# Editing a nanobody against a Stappia indica KilAC protein

The target is the phage antirepressor KilAC domain-containing protein from Stappia indica.

Target sequence: MNPREAAEQMPRLGKREAAMLRRLRKQGVAFKQPRGWRFRGDREGTPFKVADELVGRGLAFEEGGAPARLKLTPRGVLLSARLCGETKERPDA

Starting nanobody, numbered sequentially along the chain: EVQLVESGGGLVQAGGSLRLSCVASGIIFSTDNMAWYRQPPGNERDWVATIYKGRTYYADSVKGRFTVSRDNAKNTLYLQMNSLEPEDTATYYCWDSRRQIWGQGTLVTVSS

Folding the sequences together gives this model.
Amino acid sequence: MNPREAAEQMPRLGKREAAMLRRLRKQGVAFKQPRGWRFRGDREGTPFKVADELVGRGLAFEEGGAPARLKLTPRGVLLSARLCGETKERPDA
Amino acid sequence: EVQLVESGGGLVQAGGSLRLSCVASGIIFSTDNMAWYRQPPGNERDWVATIYKGRTYYADSVKGRFTVSRDNAKNTLYLQMNSLEPEDTATYYCWDSRRQIWGQGTLVTVSS
């Protein structure tokens, strides 16, 4: 999926879901805990329902492991770049 | 050893229907972590639908026309495709996210 297609299909995300998408971009992975997904350095995990919204929009996936891991799909990588202000296009010089 | 095999593709007229199957071998089938993707000719593989934690989710382009279902006794994931359009022409793949394995694909051709 190219950047234009990703932008055209960008789902409306709630604040918590957008924050989690950005965090996955920054850290690459979250780890499954009994009550949610935990990022390195966080005291508490992010609730499962926040991650479920990302998975249900094709933005993230659960990879098996001990513990299981949450990662971005290629579509999630593209949309997170838009949310973080990262773009392949440069401003006019 | 885990393999996914798609079947049920073929040639169909616009407005028609097809049901795709994805059979998983040698594992306990997980309906919570699977997806369907499609690759139109000359294009990248695009997300179509996901089943995750017993819920189903769809790309906007197929919502209302496609339905994911499963039969655990047969280790099979289904994609029911209705109201097919020429733009649905693609090779369809199933994907197991836990193991990150793909099926080999089944071709769907929708003629006008």
């Amino acid at each position: 999926m190219n950047p234009r297609e990703a932008a055209e299909q960008m789902p409306r995300l709630g604040k918590r879901e957008a924050a989690m998408l950005r965090r996955l971009r920054k850290q690459g992975v979250a780890f499954k805990q009994p009550r949610g997904w935990r990022f390195r350095g966080d005291r508490e995990g992010t609730p499962f329902k926040v991650a479920d919204e990302l998975v249900g929009r094709g933005l993230a996936f659960e990879e098996g492991g001990a513990p299981a891991r949450l990662k971005l799909t290629p579509r999630g990588v593209l949309l997170s770049a838009r949310l973080c202000g990262e773009t392949k296009e440069r401003p006019d010089a | 050893e885990v393999q996914l095999v798609e079947s049920g593709g073929g040639l169909v007229q616009a407005g028609g229907s097809l049901r795709l199957s994805c059979v998983a071998s040698g594992i306990i089938f997980s309906t919570d972590n699977m997806a369907w993707y499609r690759q139109p000719p000359g294009n990248e593989r695009d997300w179509v639908a996901t089943i995750y934690k017993g819920r189903t989710y769809y790309a906007d382009s197929v919502k209302g026309r496609f339905t994911v279902s499963r039969d655990n006794a047969k280790n099979t994931l289904y994609l029911q495709m209705n109201s097919l359009e020429p733009e649905d022409t693609a090779t369809y793949y199933c994907w197991d996210s836990r193991r990150q394995i793909w099926g080999q694909g089944t071709l769907v051709t929708v003629s006008s």

All structures here are modelled, so every effect on binding is a prediction, not a measurement.

## CDR2 and its partner loops

Does a variant with p.Thr50Trp and p.Tyr57Gln hold the target more tightly? In CDR2, Thr50 grazes target Val55 and Tyr57 rests on target Gly56. Seemingly not; its predicted grip loosens sharply. No reliable pose emerges. Tryptophan may crowd the target helix, or glutamine may cover it poorly.

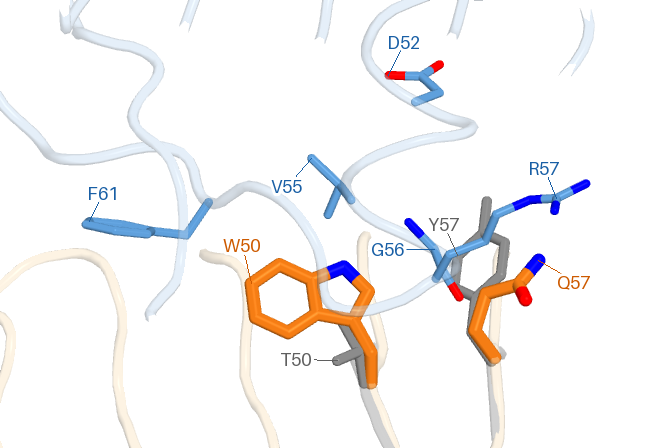
Edits p.Thr50Trp and p.Tyr57Gln on the earlier pose near target Val55 and Gly56, with old side chains gray, new ones orange and target residues blue. The close-ups each come from a single predicted structure, whose polar contacts are dashed; only those that persist from model to model count as bonds in the text.

Would p.Tyr52Leu with p.Tyr57His make a stronger or weaker candidate? Binder Tyr52 contacts target Asp52, Val55 and Glu62, hydrogen-bonding to the last, while Tyr57 covers target Gly56. Much weaker, the prediction suggests. The binding position becomes uncertain, perhaps because leucine lacks the ring and hydroxyl, or histidine offers less surface.

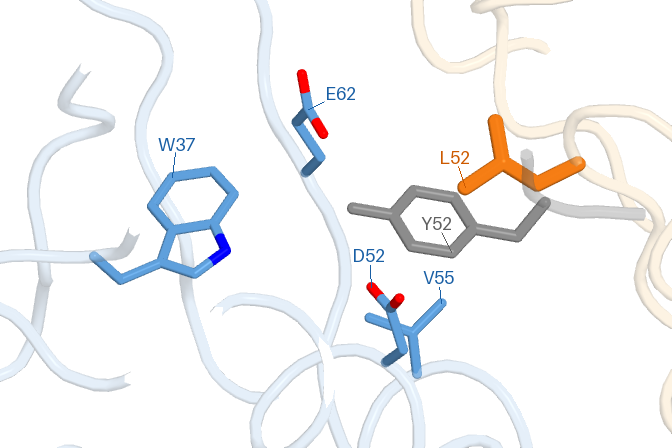
Edit p.Tyr52Leu on the earlier pose, near target Asp52, Val55 and Glu62.

Do p.Asn33Arg and p.Gln100Tyr favour or disfavour binding? Asn33 in CDR1 brushes target Glu62; Gln100 in CDR3 contacts target Phe61 and hydrogen-bonds to Glu63. They disfavour predicted binding. Arg33 forms a salt bridge with target Glu62 but sits near the positive target Lys32, and Tyr100 keeps only the Phe61 contact. Repulsion and the lost bond may outweigh the gains.

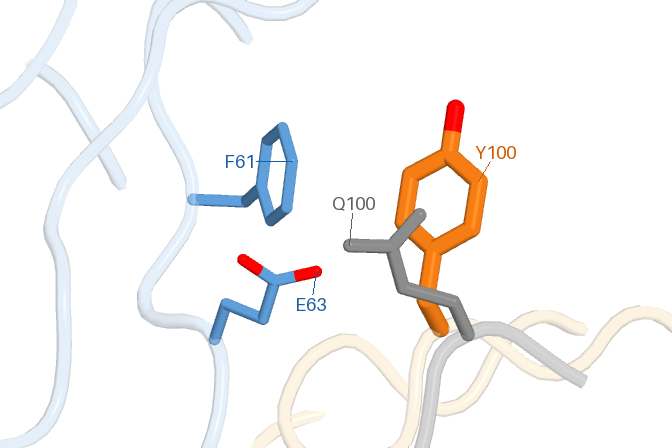
Edit p.Gln100Tyr beside target Phe61 and Glu63.

Are p.Asn33His and p.Lys53His likely to make the binder stickier? Asn33 skims target Glu62, and Lys53 in CDR2 forms a salt bridge with target Asp52. No, it is predicted to be far less sticky. No dependable pose remains. Histidine, mostly neutral, probably cannot replace lysine's charge, though either edit could be responsible.

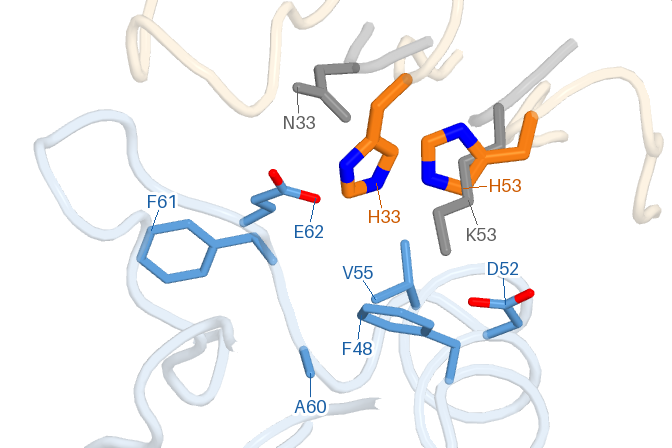
Edits p.Asn33His and p.Lys53His with target Asp52, Phe61 and Glu62.

Do p.Tyr52Ile and p.Ser97Ile improve recognition? Tyr52 spans target Asp52, Val55 and Glu62; Ser97 in CDR3 touches target Phe61 and hydrogen-bonds to the Glu62 backbone. No, predicted recognition worsens greatly, and the pose is unresolved. Both edits remove a hydroxyl, so this partly polar patch may lose its partners.

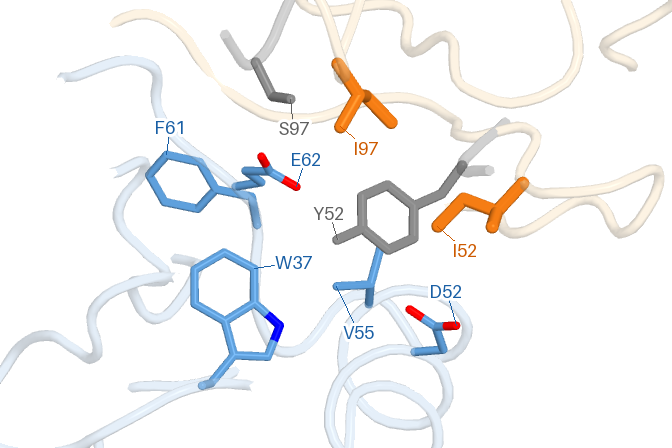
Edits p.Tyr52Ile and p.Ser97Ile with target Val55, Phe61 and Glu62.

## Around target Val55 and Glu62

Does a variant with p.Thr50Asn and p.Tyr52Trp grip more tightly? Thr50 lightly meets target Val55, and Tyr52 hydrogen-bonds to target Glu62. Seemingly not; its modelled grip is much looser. Asn50 bonds to the target Val55 backbone, and Trp52 touches Val55 and Glu62 without a hydrogen bond. The binder shifts, possibly to fit the larger ring, and Arg98 in CDR3 loses its backbone bond to target Gly64.

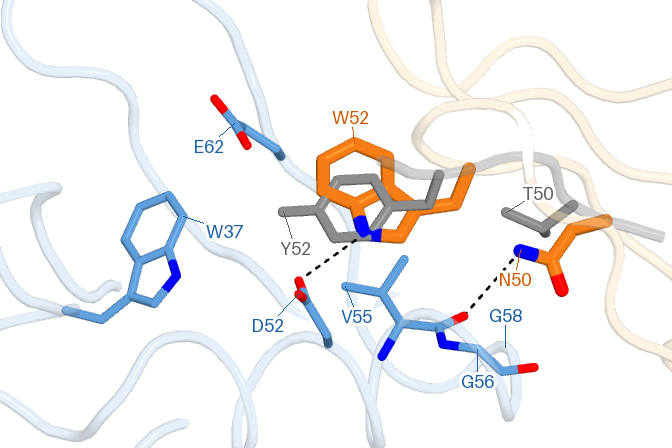
Edits p.Thr50Asn and p.Tyr52Trp near target Val55, Gly56 and Glu62.

Would p.Asn33Gln with p.Tyr52Arg be stronger or weaker? Both original residues touch target Glu62, Asn33 only faintly. Far weaker, by prediction. Despite nearby acids, Arg52 merely grazes target Val55, while Gln33 makes only glancing contacts. The pose moves and Lys53 loses its salt bridge, suggesting that opposite charge cannot substitute for fit.

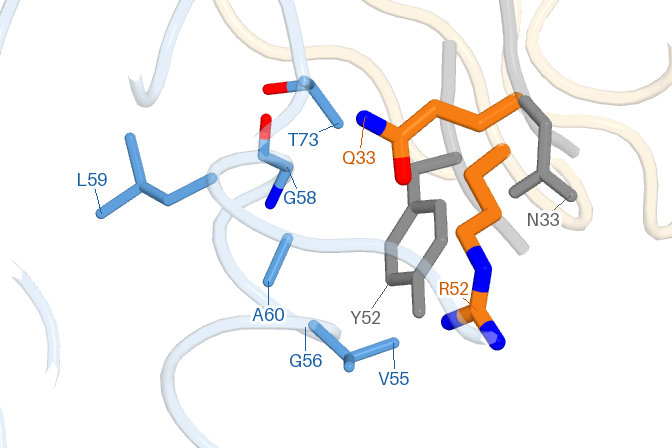
Edits p.Asn33Gln and p.Tyr52Arg, with the old binder on the new pose, near target Val55, Ala60 and Thr73.

Do p.Tyr52Thr and p.Arg98Gln favour or disfavour binding? Tyr52 lies across target Asp52, Val55 and Glu62, and Arg98 pairs backbone to backbone with target Gly64. They disfavour computed binding. Thr52 makes no lasting contact, probably being too short, and Gln98 only brushes target Glu63 and Gly64. The shifted binder also loses the Lys53 salt bridge.

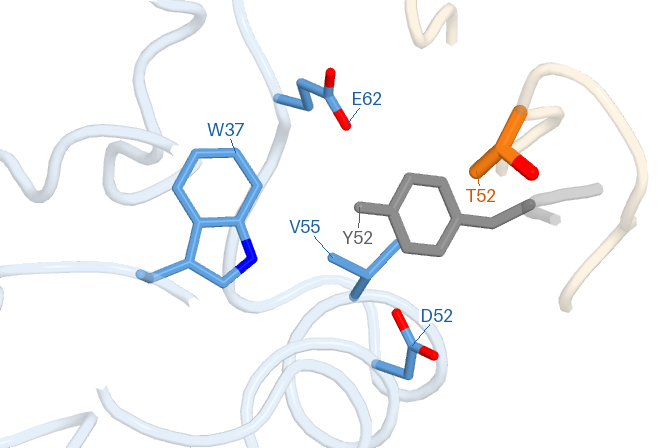
Edit p.Tyr52Thr near target Asp52, Val55 and Glu62.

Are p.Tyr52Phe and p.Ser97Tyr likely to add stickiness? Both original residues hydrogen-bond to target Glu62. No, the variant is expected to be less sticky. Phe52 still touches target Asp52 and Val55, and Tyr97 meets target Val55 and Phe61, but both bonds vanish. The pose shifts and binder Trp95 leaves target Phe61, perhaps displaced by the new ring.

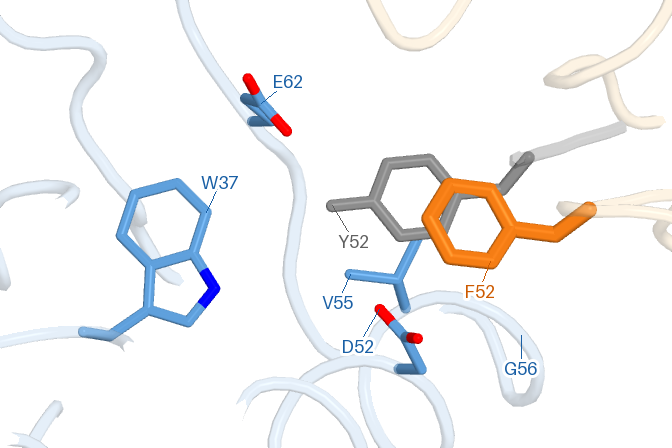
Edit p.Tyr52Phe near target Asp52, Val55 and Glu62.

## CDR1 and the strand at target Phe61

Do p.Asn33Asp and p.Tyr57Ser improve recognition? Asn33 borders target Glu62, and Tyr57 covers target Gly56. No, modelled recognition deteriorates badly, with no trustworthy pose. Aspartate may repel the glutamate, and serine cannot supply a ring's flat surface.

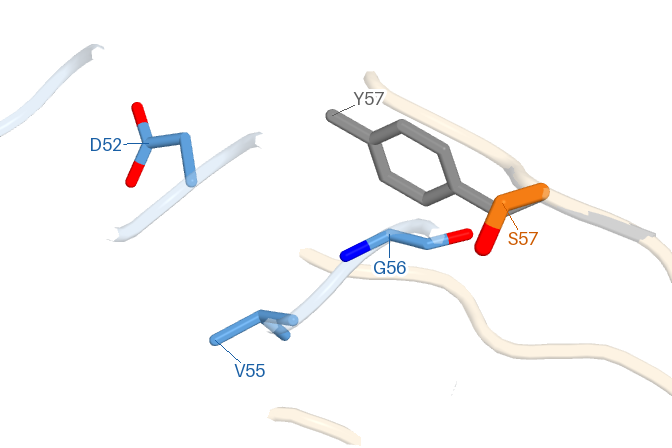
Edit p.Tyr57Ser on the earlier pose, near target Val55 and Gly56.

Does a variant with p.Ile28Thr and p.Asn33Thr hold on more tightly? In CDR1, Ile28 has no regular target contact and Asn33 just reaches target Glu62. Seemingly yes; its predicted grip tightens, and both edits enter the current lead. Thr33 nestles against target Phe61 and hydrogen-bonds to the Glu62 backbone. The pose shifts: binder Tyr37 and Trp95 gain target Pro74, and Tyr57 takes over target Val55 from Tyr52, while Lys53 loses its salt bridge. Thr28 stays clear, making Thr33 the likelier contributor, though neither is tested alone.

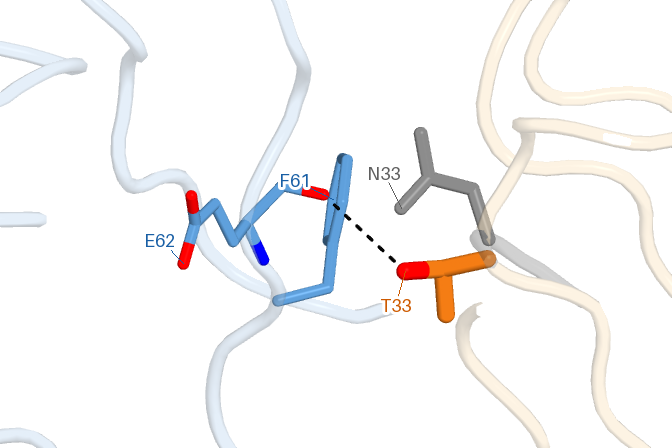
Edit p.Asn33Thr, with the old binder on the new pose, beside target Phe61 and Glu62.

Would p.Thr33Ile with p.Ser97Tyr strengthen or weaken the current lead? Both existing residues touch target Phe61, and Thr33 also bonds to the Glu62 backbone. They appear to weaken predicted binding greatly. The model finds no convincing placement, possibly because two larger side chains crowd Phe61 and isoleucine lacks a hydroxyl.

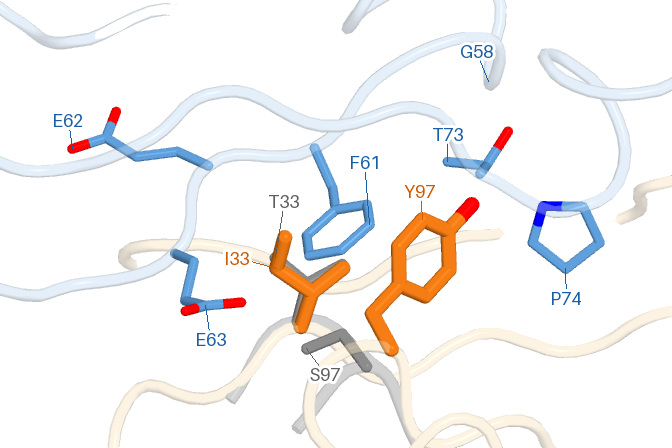
Edits p.Thr33Ile and p.Ser97Tyr on the earlier pose, near target Phe61 and Glu62.

Do p.Asp32Asn and p.Thr33Val favour or disfavour binding? Asp32 in CDR1 makes no stable contact; Thr33 engages target Phe61 and Glu62. They strongly disfavour predicted binding, leaving the pose in doubt. Valine has threonine's shape without its hydroxyl, which hints that hydrogen bonding matters here, although the second edit clouds the comparison.

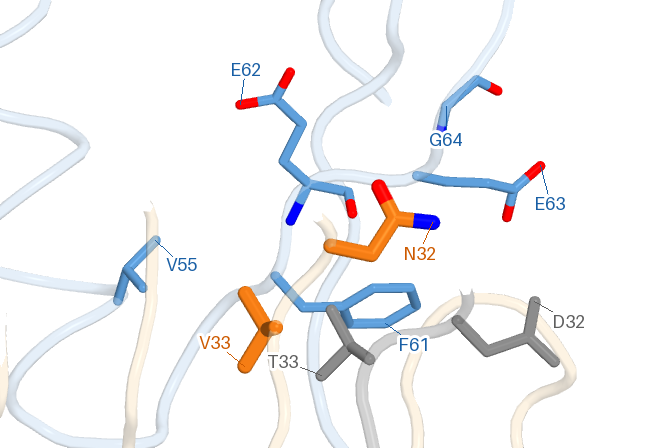
Edits p.Asp32Asn and p.Thr33Val near target Phe61, Glu62 and Glu63.

Are p.Tyr52Lys and p.Ser97Ile likely to make the binder stickier? Tyr52 now rests on target Glu62, and Ser97 on target Phe61. No, it is computed to be much less sticky. No credible pose results. Flexible lysine may replace the ring poorly, and isoleucine may be too bulky.

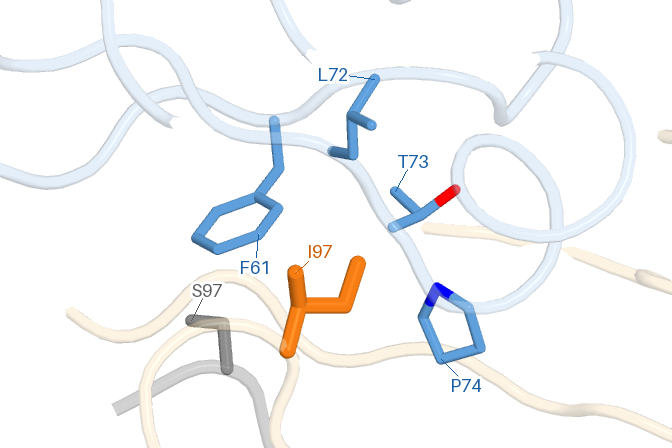
Edit p.Ser97Ile on the earlier pose, near target Phe61 and Pro74.

## The CDR1 periphery and CDR2 rings

Do p.Phe29Ile and p.Asp32Asn improve recognition? Neither CDR1 residue consistently touches the target. Yes, predicted recognition improves, and both edits join the current lead. The new residues also stay clear, while framework Glu44 gains a salt bridge with target Arg82. The contacts do not explain how this arises; altered loop shape or charge might contribute. Since Asn32 is tolerated here, Val33 becomes the likelier cause of that earlier pair's setback.

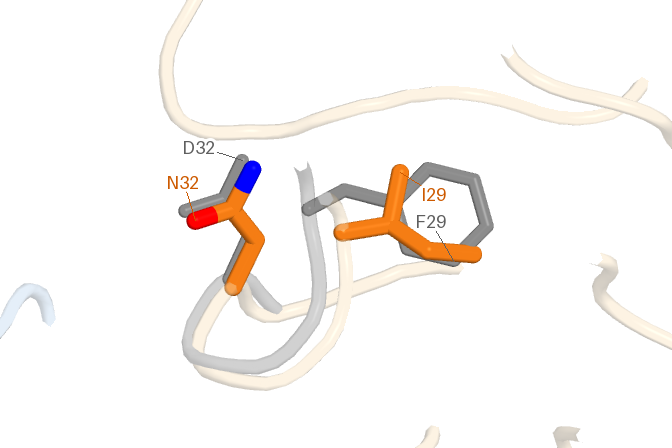
Edits p.Phe29Ile and p.Asp32Asn, with no target residue close enough to draw.

Does a variant with p.Tyr52Phe and p.Tyr57Phe grip more tightly? Tyr52 contacts target Glu62, and Tyr57 covers target Val55 and Gly56. Seemingly not; its predicted grip loosens. Both phenylalanines keep those contacts, which leaves the decline unexplained. The hydroxyls may help through interactions with water or within the binder.

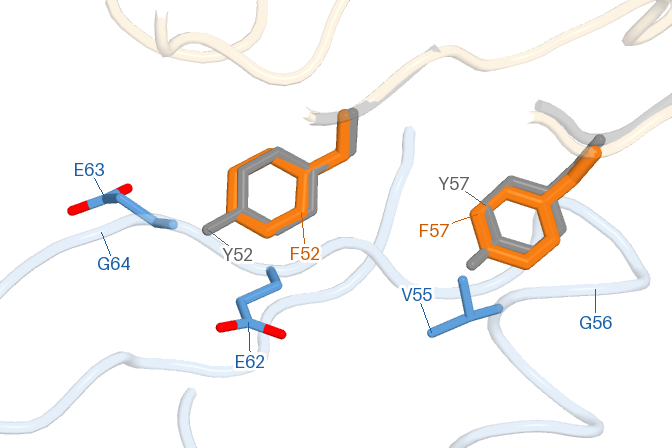
Edits p.Tyr52Phe and p.Tyr57Phe near target Val55, Gly56 and Glu62.

## The assembled interface

The best design carries p.Ile28Thr, p.Phe29Ile, p.Asp32Asn and p.Asn33Thr. It is predicted to bind far better than the starting nanobody, with a confidently modelled interface.

Final sequence: EVQLVESGGGLVQAGGSLRLSCVASGITISTNTMAWYRQPPGNERDWVATIYKGRTYYADSVKGRFTVSRDNAKNTLYLQMNSLEPEDTATYYCWDSRRQIWGQGTLVTVSS

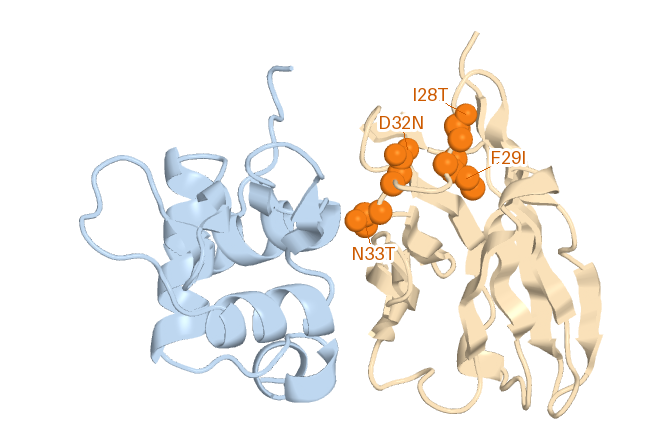
The final complex, with the target pale blue, the binder pale orange and side chains differing from the start as orange spheres.

The predictions favour small hydroxyl-bearing residues beside target Phe61: binder Thr33, which also bonds to the target Glu62 backbone, and Ser97. They favour tyrosines at binder position 52, against target Glu62, and position 57, over target Val55 and Gly56.

Unedited binder residues complete the modelled interface. Trp95 bridges target Phe61 and Pro74, Tyr37 and Trp102 also meet Pro74, and Trp47 lies along target Arg57, Gly58 and Arg75. Binder Glu44, Asp46 and Arg55 form salt bridges with target Arg82, Arg75 and Glu62, respectively.

The predictions discourage bulky or purely hydrophobic replacements at binder positions 33 and 97, added charge at 33 or 52, and swapping either CDR2 tyrosine, even for phenylalanine. Because every trial pairs two edits, these preferences remain inferences.